The starting design was a 119-residue nanobody modelled against 8-oxo-dGTP diphosphatase from Dermacoccus. Its CDR3 reached in among the target's strands, while CDR1 and CDR2 lay against the surrounding loops. All structures were computed, and every effect reported here reflects a model's assessment of the interface rather than a measurement.

Target sequence: MTSATPLETCLVLVTRTSDGADEVLLGRKLRGFGRSRVVAPGGKIDAGESAQEAAARELEEETGLRAQTLAPAGVLDFRFSHDALTQDMRAHVFIASDALGAVQDSDEIAGRWVRQDEIPYVEMWPDARHWMPRALAGTLRRALFVYGADGVTLERFEL

Starting nanobody sequence: QVQLVESGGGLVQPGGSLRLSCAASGFIIKYFDTYWVRQAPGKGPEWLSHMEGRSGSTKYTDSVKGRFTISRDNAKNTLYLQMNSLKPDDTAVYYCVAEGGHLVDLYYWGQGTQVTVSS

This is the structural model for those sequences.
């Protein structure tokens, strides 16, 4: 039995090409005592807010960047064990290839540009290696990831 | 339902000790990062101590390092904070916090227990 309504969230893959290399903006979440996974910018979708509006807002809040366009790049469904602390989630993925501004560190994230062929998947949630290449290539539509009671072991996925 | 219930607070003289407990229910505490956080009147929250879920690794902010010890009893699903050498500046409501989440942080807070350090 799962929650009737998943937590609605967004993710923004900010991309650029620099010196012939395709890059994506990733960051380490800055929490309490500094330990975090590498993530893309994103967050919860607020009441009354569209996914696209939330993506733009979260991107600016976390990095200082302003997206000029946000192209839909897929939907991720996350399901967790009923014994886990983490509730089910849905993430709306966007590509921002035209963001304005310079990346600023925030209290929430310390971002850096990463070559798309050097994405550090071992430092990311285990689902990322399955969906992120597809989102960046424009071929992701919808994916399901099922996690166990520990909230960190990926037990099953469907692309 | 997820619940975190703190206990063990009270009035203590400077230099004294208290042990706080946080009983967790609705989830398995050893799988999730947990924290002790305090909030003094008129101030923002201060994140004092962190215990990593599976590893059990601990960290402390400078203001409590050497005086406070975070621990847990996985069989009782309970987190502890041993507080020694208490100072008036330690007066605050103390909260147990558990971190869930995946793409976004999800924090579950207890109701808090008052610690007052006074002569």
């Amino acid at each position: 039995m799962t929650s009737a309504t998943p937590l609605e969230t967004c993710l923004v893959l900010v991309t650029r090409t620099s010196d012939g290399a395709d890059e994506v903006l990733l960051g380490r979440k800055l929490r309490g005592f500094g330990r975090s996974r590498v993530v893309a910018p994103g967050g919860k979708i607020d009441a009354g807010e569209s996914a696209q509006e939330a993506a733009a807002r979260e991107l600016e809040e976390e990095t200082g960047l302003r997206a000029q366009t946000l192209a839909p790049a897929g939907v991720l469904d996350f399901r967790f064990s009923h014994d886990a602390l983490t509730q089910d989630m849905r993430a709306h993925v966007f590509i921002a290839s035209d963001a304005l501004g310079a990346v600023q560190d925030s209290d929430e994230i310390a971002g850096r540009w990463v070559r798309q062929d050097e994405i550090p998947y071992v430092e990311m949630w285990p689902d990322a290696r399955h969906w992120m290449p597809r989102a960046l290539a424009g071929t992701l539509r919808r994916a399901l990831f099922v996690y166990g009671a520990d909230g960190v072991t990926l037990e099953r996925f469907e692309l | 339902q997820v619940q975190l219930v703190e206990s063990g607070g009270g009035l203590v003289q400077p230099g004294g000790s208290l042990r706080l407990s946080c009983a967790a229910s609705g989830f398995i505490i050893k799988y999730f990062d947990t924290y002790w956080v305090r909030q003094a009147p008129g101030k923002g929250p201060e994140w004092l101590s962190h215990m990593e879920g599976r590893s059990g690794s601990t960290k402390y902010t400078d203001s409590v390092k050497g005086r406070f010890t975070i621990s847990r009893d996985n069989a009782k699903n309970t987190l502890y904070l041993q507080m020694n050498s208490l100072k008036p500046d330690d007066t605050a409501v103390y909260y147990c916090v558990a971190e869930g989440g995946h793409l976004v942080d999800l924090y579950y807070w207890g109701q808090g227990t008052q610690v007052t350090v006074s002569s």

Residues were numbered sequentially along each chain, not by an antibody scheme. The binder's His102, Leu103 and Val104 covered a largely hydrophobic surface that included target Leu11, Phe78, Phe80 and Trp125. Binder Val2, Phe27, Phe32 and Tyr108 gathered around target Leu85, and binder Glu52, Arg54 and Asp105 formed salt bridges with target Arg35, Asp150 and Arg31, respectively. This design served as the initial lead.

Following F27Y, the target was predicted to be bound less well than by the current lead. In CDR1, Phe27 had rested on target Leu85. The replacement added only a hydroxyl, but the variant could not be placed reliably, so no particular contact explained the decline.

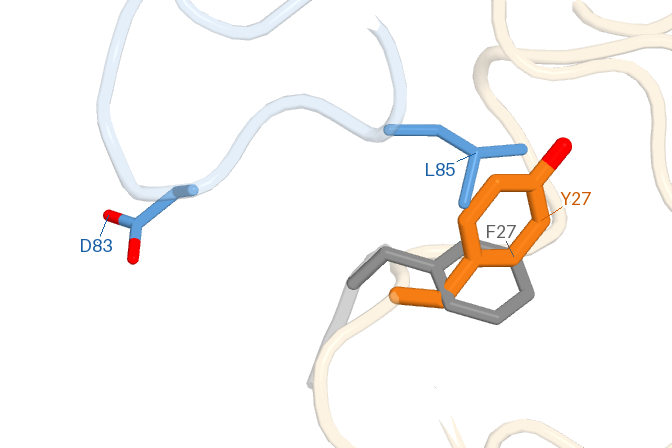
F27Y overlaid on the earlier design's pose near target Asp83 and Leu85, with the old side chain gray, the new one orange and target residues blue. The close-ups each come from a single predicted structure, whose polar contacts are dashed; some don't hold up in repeat predictions, and the text doesn't count them.

The F32L design showed a predicted loss of affinity. The CDR1 ring of Phe32 had contacted target Ala84, Leu85 and Asp150, bridging separate loops. Leucine may have been too small to span them, although the model produced no dependable pose in which to check this.

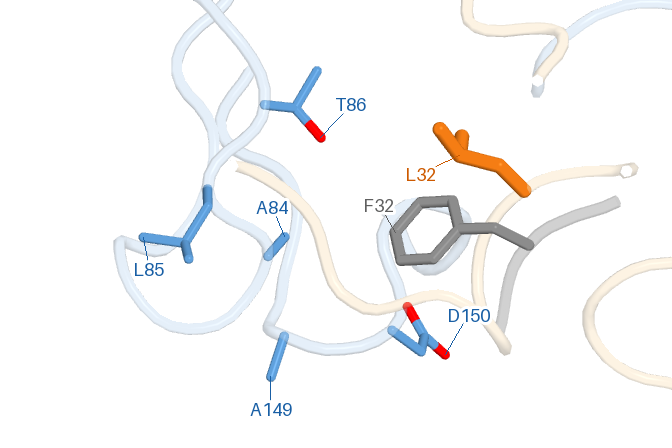
F32L beside target Ala84, Leu85, Thr86, Ala149 and Asp150.

For F32Y together with H102Y, computed binding was down. In CDR3, His102 had lain against target Phe78, Phe80, Trp125 and Tyr147 and hydrogen-bonded to Asp127. The variant's placement was uncertain, and the loss could not be assigned to either tyrosine.

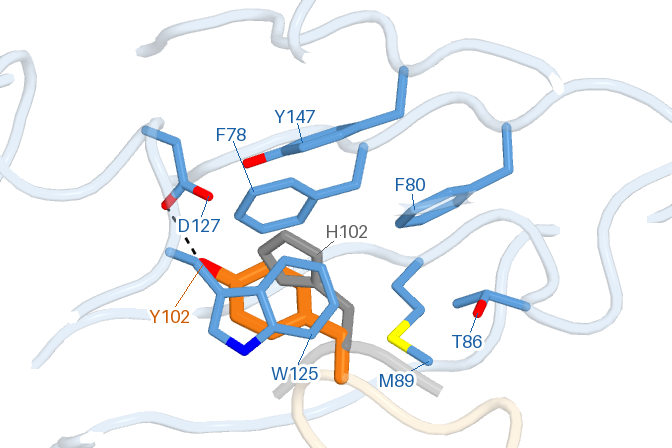
H102Y among target Phe78, Phe80, Trp125, Asp127 and Tyr147.

Relative to the current lead, L103Y made the predicted interaction much stronger. Leu103, in CDR3, had touched target Leu11 and Phe78. Tyrosine kept these contacts, extended to Val39, Trp125 and Asp127, and hydrogen-bonded to Asp127. The ring probably filled hydrophobic space that leucine had left open, while delivering a hydroxyl to a polar partner. Some contacts elsewhere were lost, including the salt bridge from binder Asp105 to target Arg31. L103Y was carried forward.

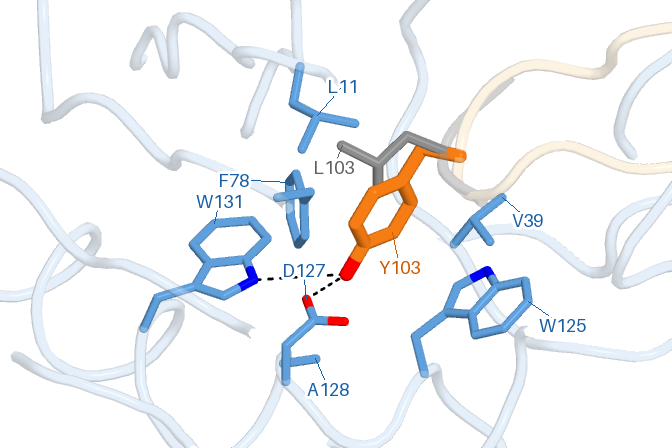
L103Y among target Leu11, Val39, Phe78, Trp125, Asp127 and Trp131.

In the design combining E99Y and G101L, the binder's modelled hold on the target was far weaker. Within CDR3, Glu99 had contacted target Gly32 and Phe33 and paired with Arg35, while Gly101 had made a main-chain hydrogen bond with target Leu85. Removing the charge and crowding the glycine position were both plausible causes, but the replacements were not separated and no reliable pose emerged.

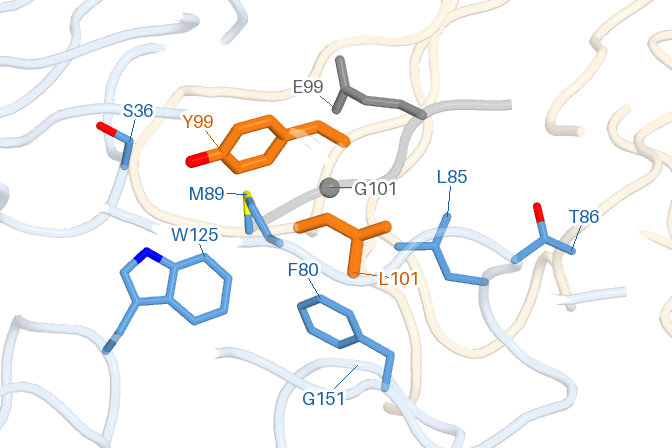
G101L and E99Y with target Ser36, Phe80, Leu85, Thr86, Met89 and Trp125.

With H102K and Y108H, the target was expected to be bound much less well than by the current lead. Lys102 retained most of the histidine's aromatic neighbours, but lost target Met89 and exchanged the hydrogen bond to Asp127 for one to the Gly151 backbone. His108, at the end of CDR3, still touched target Leu85 as tyrosine had. The contacts pointed toward position 102, where a flexible cation might fit less well than a compact ring, but neither replacement was tested alone.

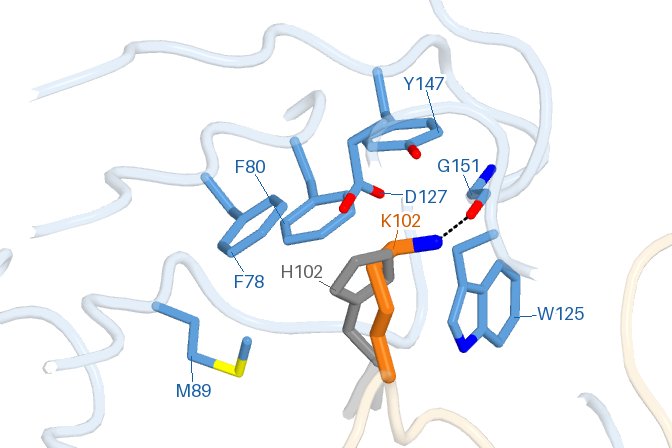
H102K among target Phe78, Phe80, Trp125, Asp127, Tyr147 and Gly151.

L106V gave a predicted gain in affinity. In the current lead, Leu106 of CDR3 had pressed against target Thr86, Gln87 and Met89, whereas valine only grazed Leu7, Gln87 and Met89. Binder Ala98 came into contact with target Leu85, and the Gly101 backbone switched its hydrogen bond from target Leu85 to Thr86. The smaller side chain may have let CDR3 settle more comfortably against this loop. L106V joined L103Y in the lead.

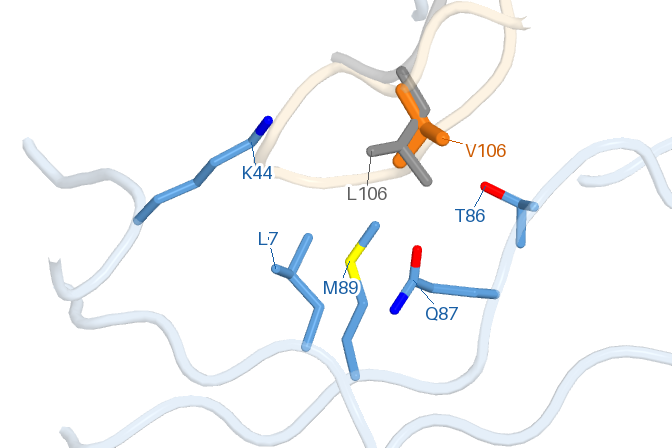
L106V near target Leu7, Thr86, Gln87 and Met89.

When F27Y was made in this background, computed binding was essentially flat. Tyrosine lay on target Leu85 as phenylalanine had, and its hydroxyl found no partner. Binder Tyr108 gained a hydrogen bond to the Leu85 backbone, while binder Ile28 lost contact with target Asp83. The earlier penalty for F27Y thus appeared to depend on context, and the lead was unchanged.

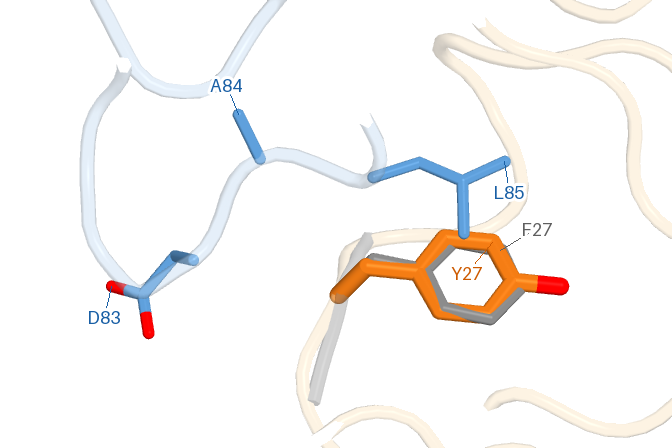
F27Y beside target Asp83, Ala84 and Leu85.

Compared with the current lead, Y31S made the modelled interaction far weaker. The CDR1 residue Tyr31 had covered target Ala149 and Asp150. Serine left both and only brushed target Phe33, suggesting that a large side chain was needed to reach this loop and that a hydroxyl alone was no substitute.

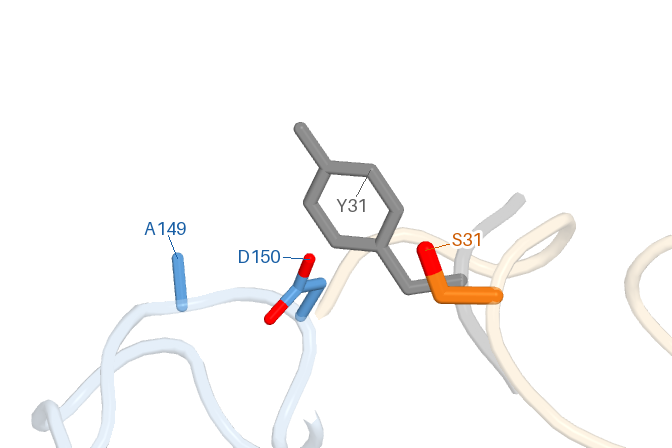
Y31S near target Ala149 and Asp150.

In the G100R design, the predicted hold on the target was much weaker. Gly100 in CDR3 had made only glancing contact with target Phe33, Leu85 and Thr86. Arginine packed against Thr86 and hydrogen-bonded to it, but the nanobody shifted, and binder Phe32 lost target Phe33 and Ala84. The long side chain apparently could not be accommodated without disturbing the pose, at a cost that the new polar contacts did not repay.

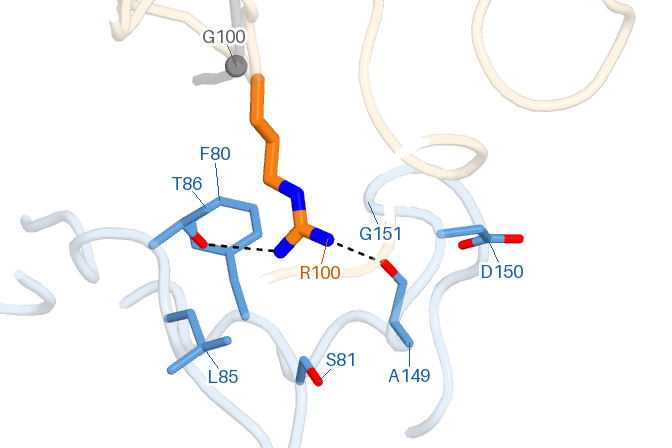
G100R with target Phe80, Leu85, Thr86, Ala149, Asp150 and Gly151.

After Y103D, the target was predicted to be bound far less well. In the current lead, Tyr103 contacted target Leu11, Val39, Phe78 and Trp125 and hydrogen-bonded to both Asp127 and Trp131. Aspartate retained only Leu11. It probably left the pocket underfilled while placing a negative charge among hydrophobic residues and near target Asp127.

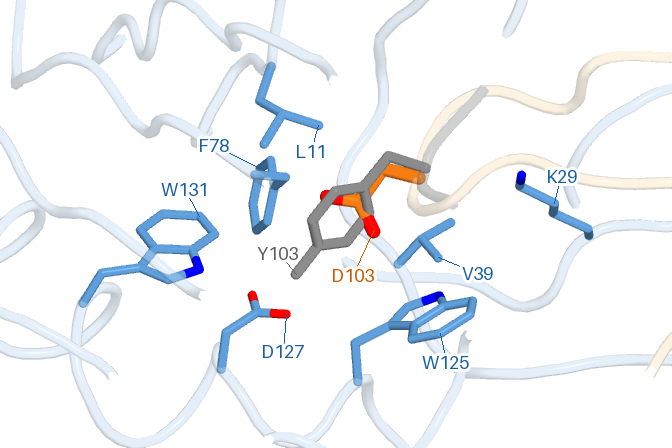
Y103D among target Leu11, Val39, Phe78, Trp125, Asp127 and Trp131.

The G101F design showed a large loss of predicted affinity. Phenylalanine reached target Arg31 and Trp125, but the glycine's backbone hydrogen bond to Thr86 disappeared, as did a salt bridge between binder Asp33 and target Arg35. Consistent with the earlier design containing G101L, this suggested that CDR3 needed glycine's small size or backbone freedom here.

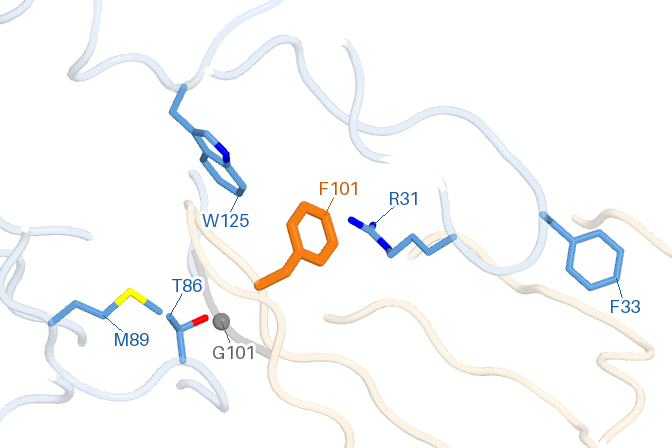
G101F near target Arg31, Phe33, Thr86 and Trp125.

For R54H, computed binding was down. Arg54 in CDR2 had formed a salt bridge with target Asp150, whereas the shorter, mostly neutral histidine only skimmed Asp150 and Val152. Binder Glu99 also lost its salt bridge to target Arg35. The loss of these charge pairs was the likely explanation.

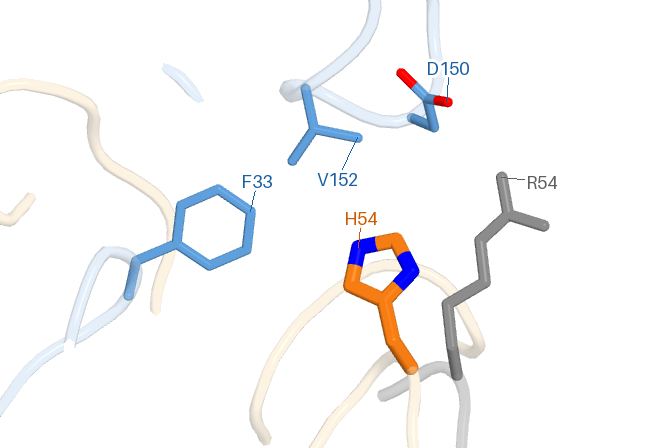
R54H near target Phe33, Asp150 and Val152.

Relative to the current lead, A98V left the predicted interaction neither appreciably stronger nor weaker. At the base of CDR3, both alanine and valine touched target Leu85. The extra bulk appeared to be tolerated but reached no new partner, and the replacement was not kept.

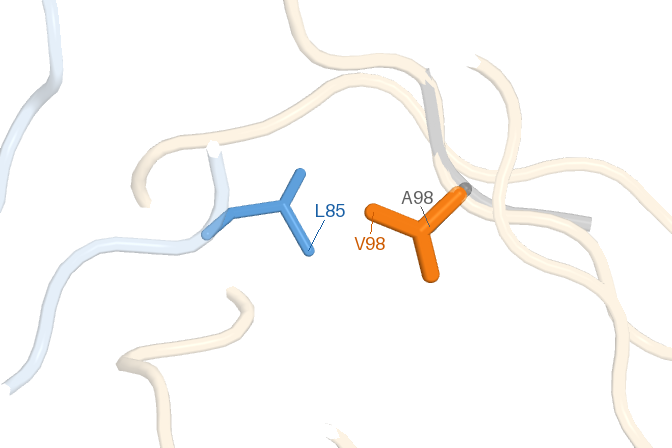
A98V beside target Leu85.

In the design combining F27Y and F32Y, the binder's modelled hold on the target was stronger. Tyr27 again simply rested on target Leu85. Tyr32 preserved the phenylalanine's packing against target Phe33, Ala84, Leu85, Asp150 and Gly151 and added hydrogen bonds to the backbones of Leu85, Ala149 and Gly151. Because F27Y alone had been neutral in the same lead, the gain probably came from Tyr32 tying these loops together, although it may have depended on the pairing. Both replacements were carried forward.

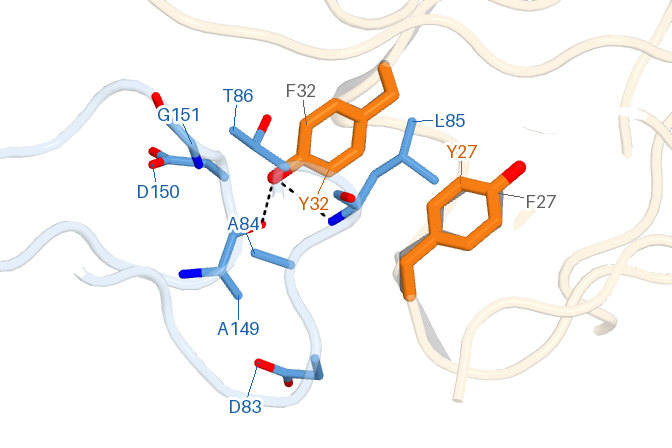
F32Y and F27Y with target Asp83, Ala84, Leu85, Ala149, Asp150 and Gly151.

Following H102Y, the target was expected to be bound much less well than by the current lead. Tyrosine kept the histidine's packing partners and a hydrogen bond to target Asp127. Its neighbour Tyr103, however, lost its packing on target Trp125 and Asp127 and its hydrogen bond to Trp131. The larger ring seemed to crowd Tyr103 out of position. H102Y might also have contributed to the earlier loss when paired with F32Y.

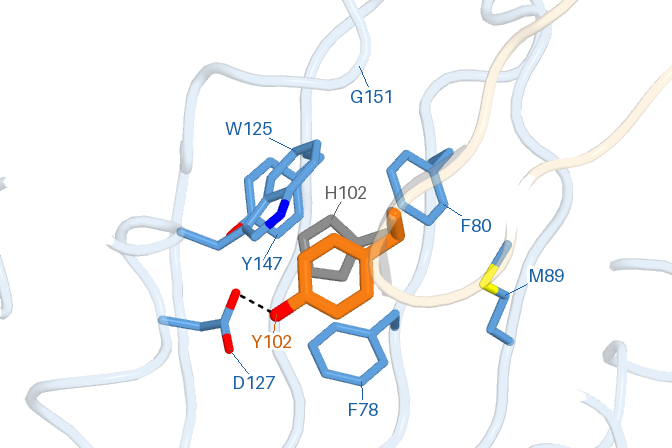
H102Y among target Phe78, Phe80, Met89, Trp125, Asp127 and Tyr147.

The best design overall carried F27Y, F32Y, L103Y and L106V. Its interface was modelled with confidence, and it was predicted to bind far better than the starting nanobody.

Final nanobody sequence: QVQLVESGGGLVQPGGSLRLSCAASGYIIKYYDTYWVRQAPGKGPEWLSHMEGRSGSTKYTDSVKGRFTISRDNAKNTLYLQMNSLKPDDTAVYYCVAEGGHYVDVYYWGQGTQVTVSS

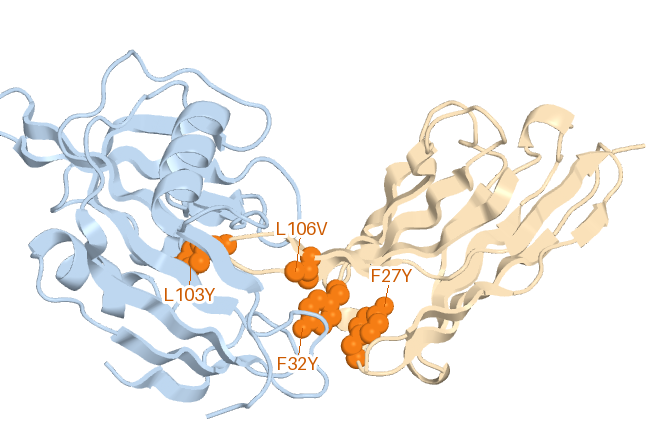
The final complex, with the target pale blue, the binder pale orange and the side chains that differ from the start shown as orange spheres.

For this target, the predictions favored an interface centred on CDR3, with a compact histidine at binder position 102 and a tyrosine at 103 that filled the hydrophobic pocket and hydrogen-bonded to target Asp127 and Trp131. They favored glycine at binder positions 100 and 101 and valine over leucine at 106. At the rim, they favored tyrosine at binder position 31 against target Ala149 and Asp150, tyrosine at 32 (alongside Tyr27) to engage exposed loop backbone, and arginine at 54 opposite target Asp150. Binder positions 27 and 98 tolerated conservative changes once CDR3 carried Tyr103 and Val106. The predictions argued against bulk at the CDR3 glycines, a larger ring at 102, a short acidic residue at 103, smaller side chains at 31 or 32, and loss of the positive charge at 54, even where a replacement made new contacts of its own.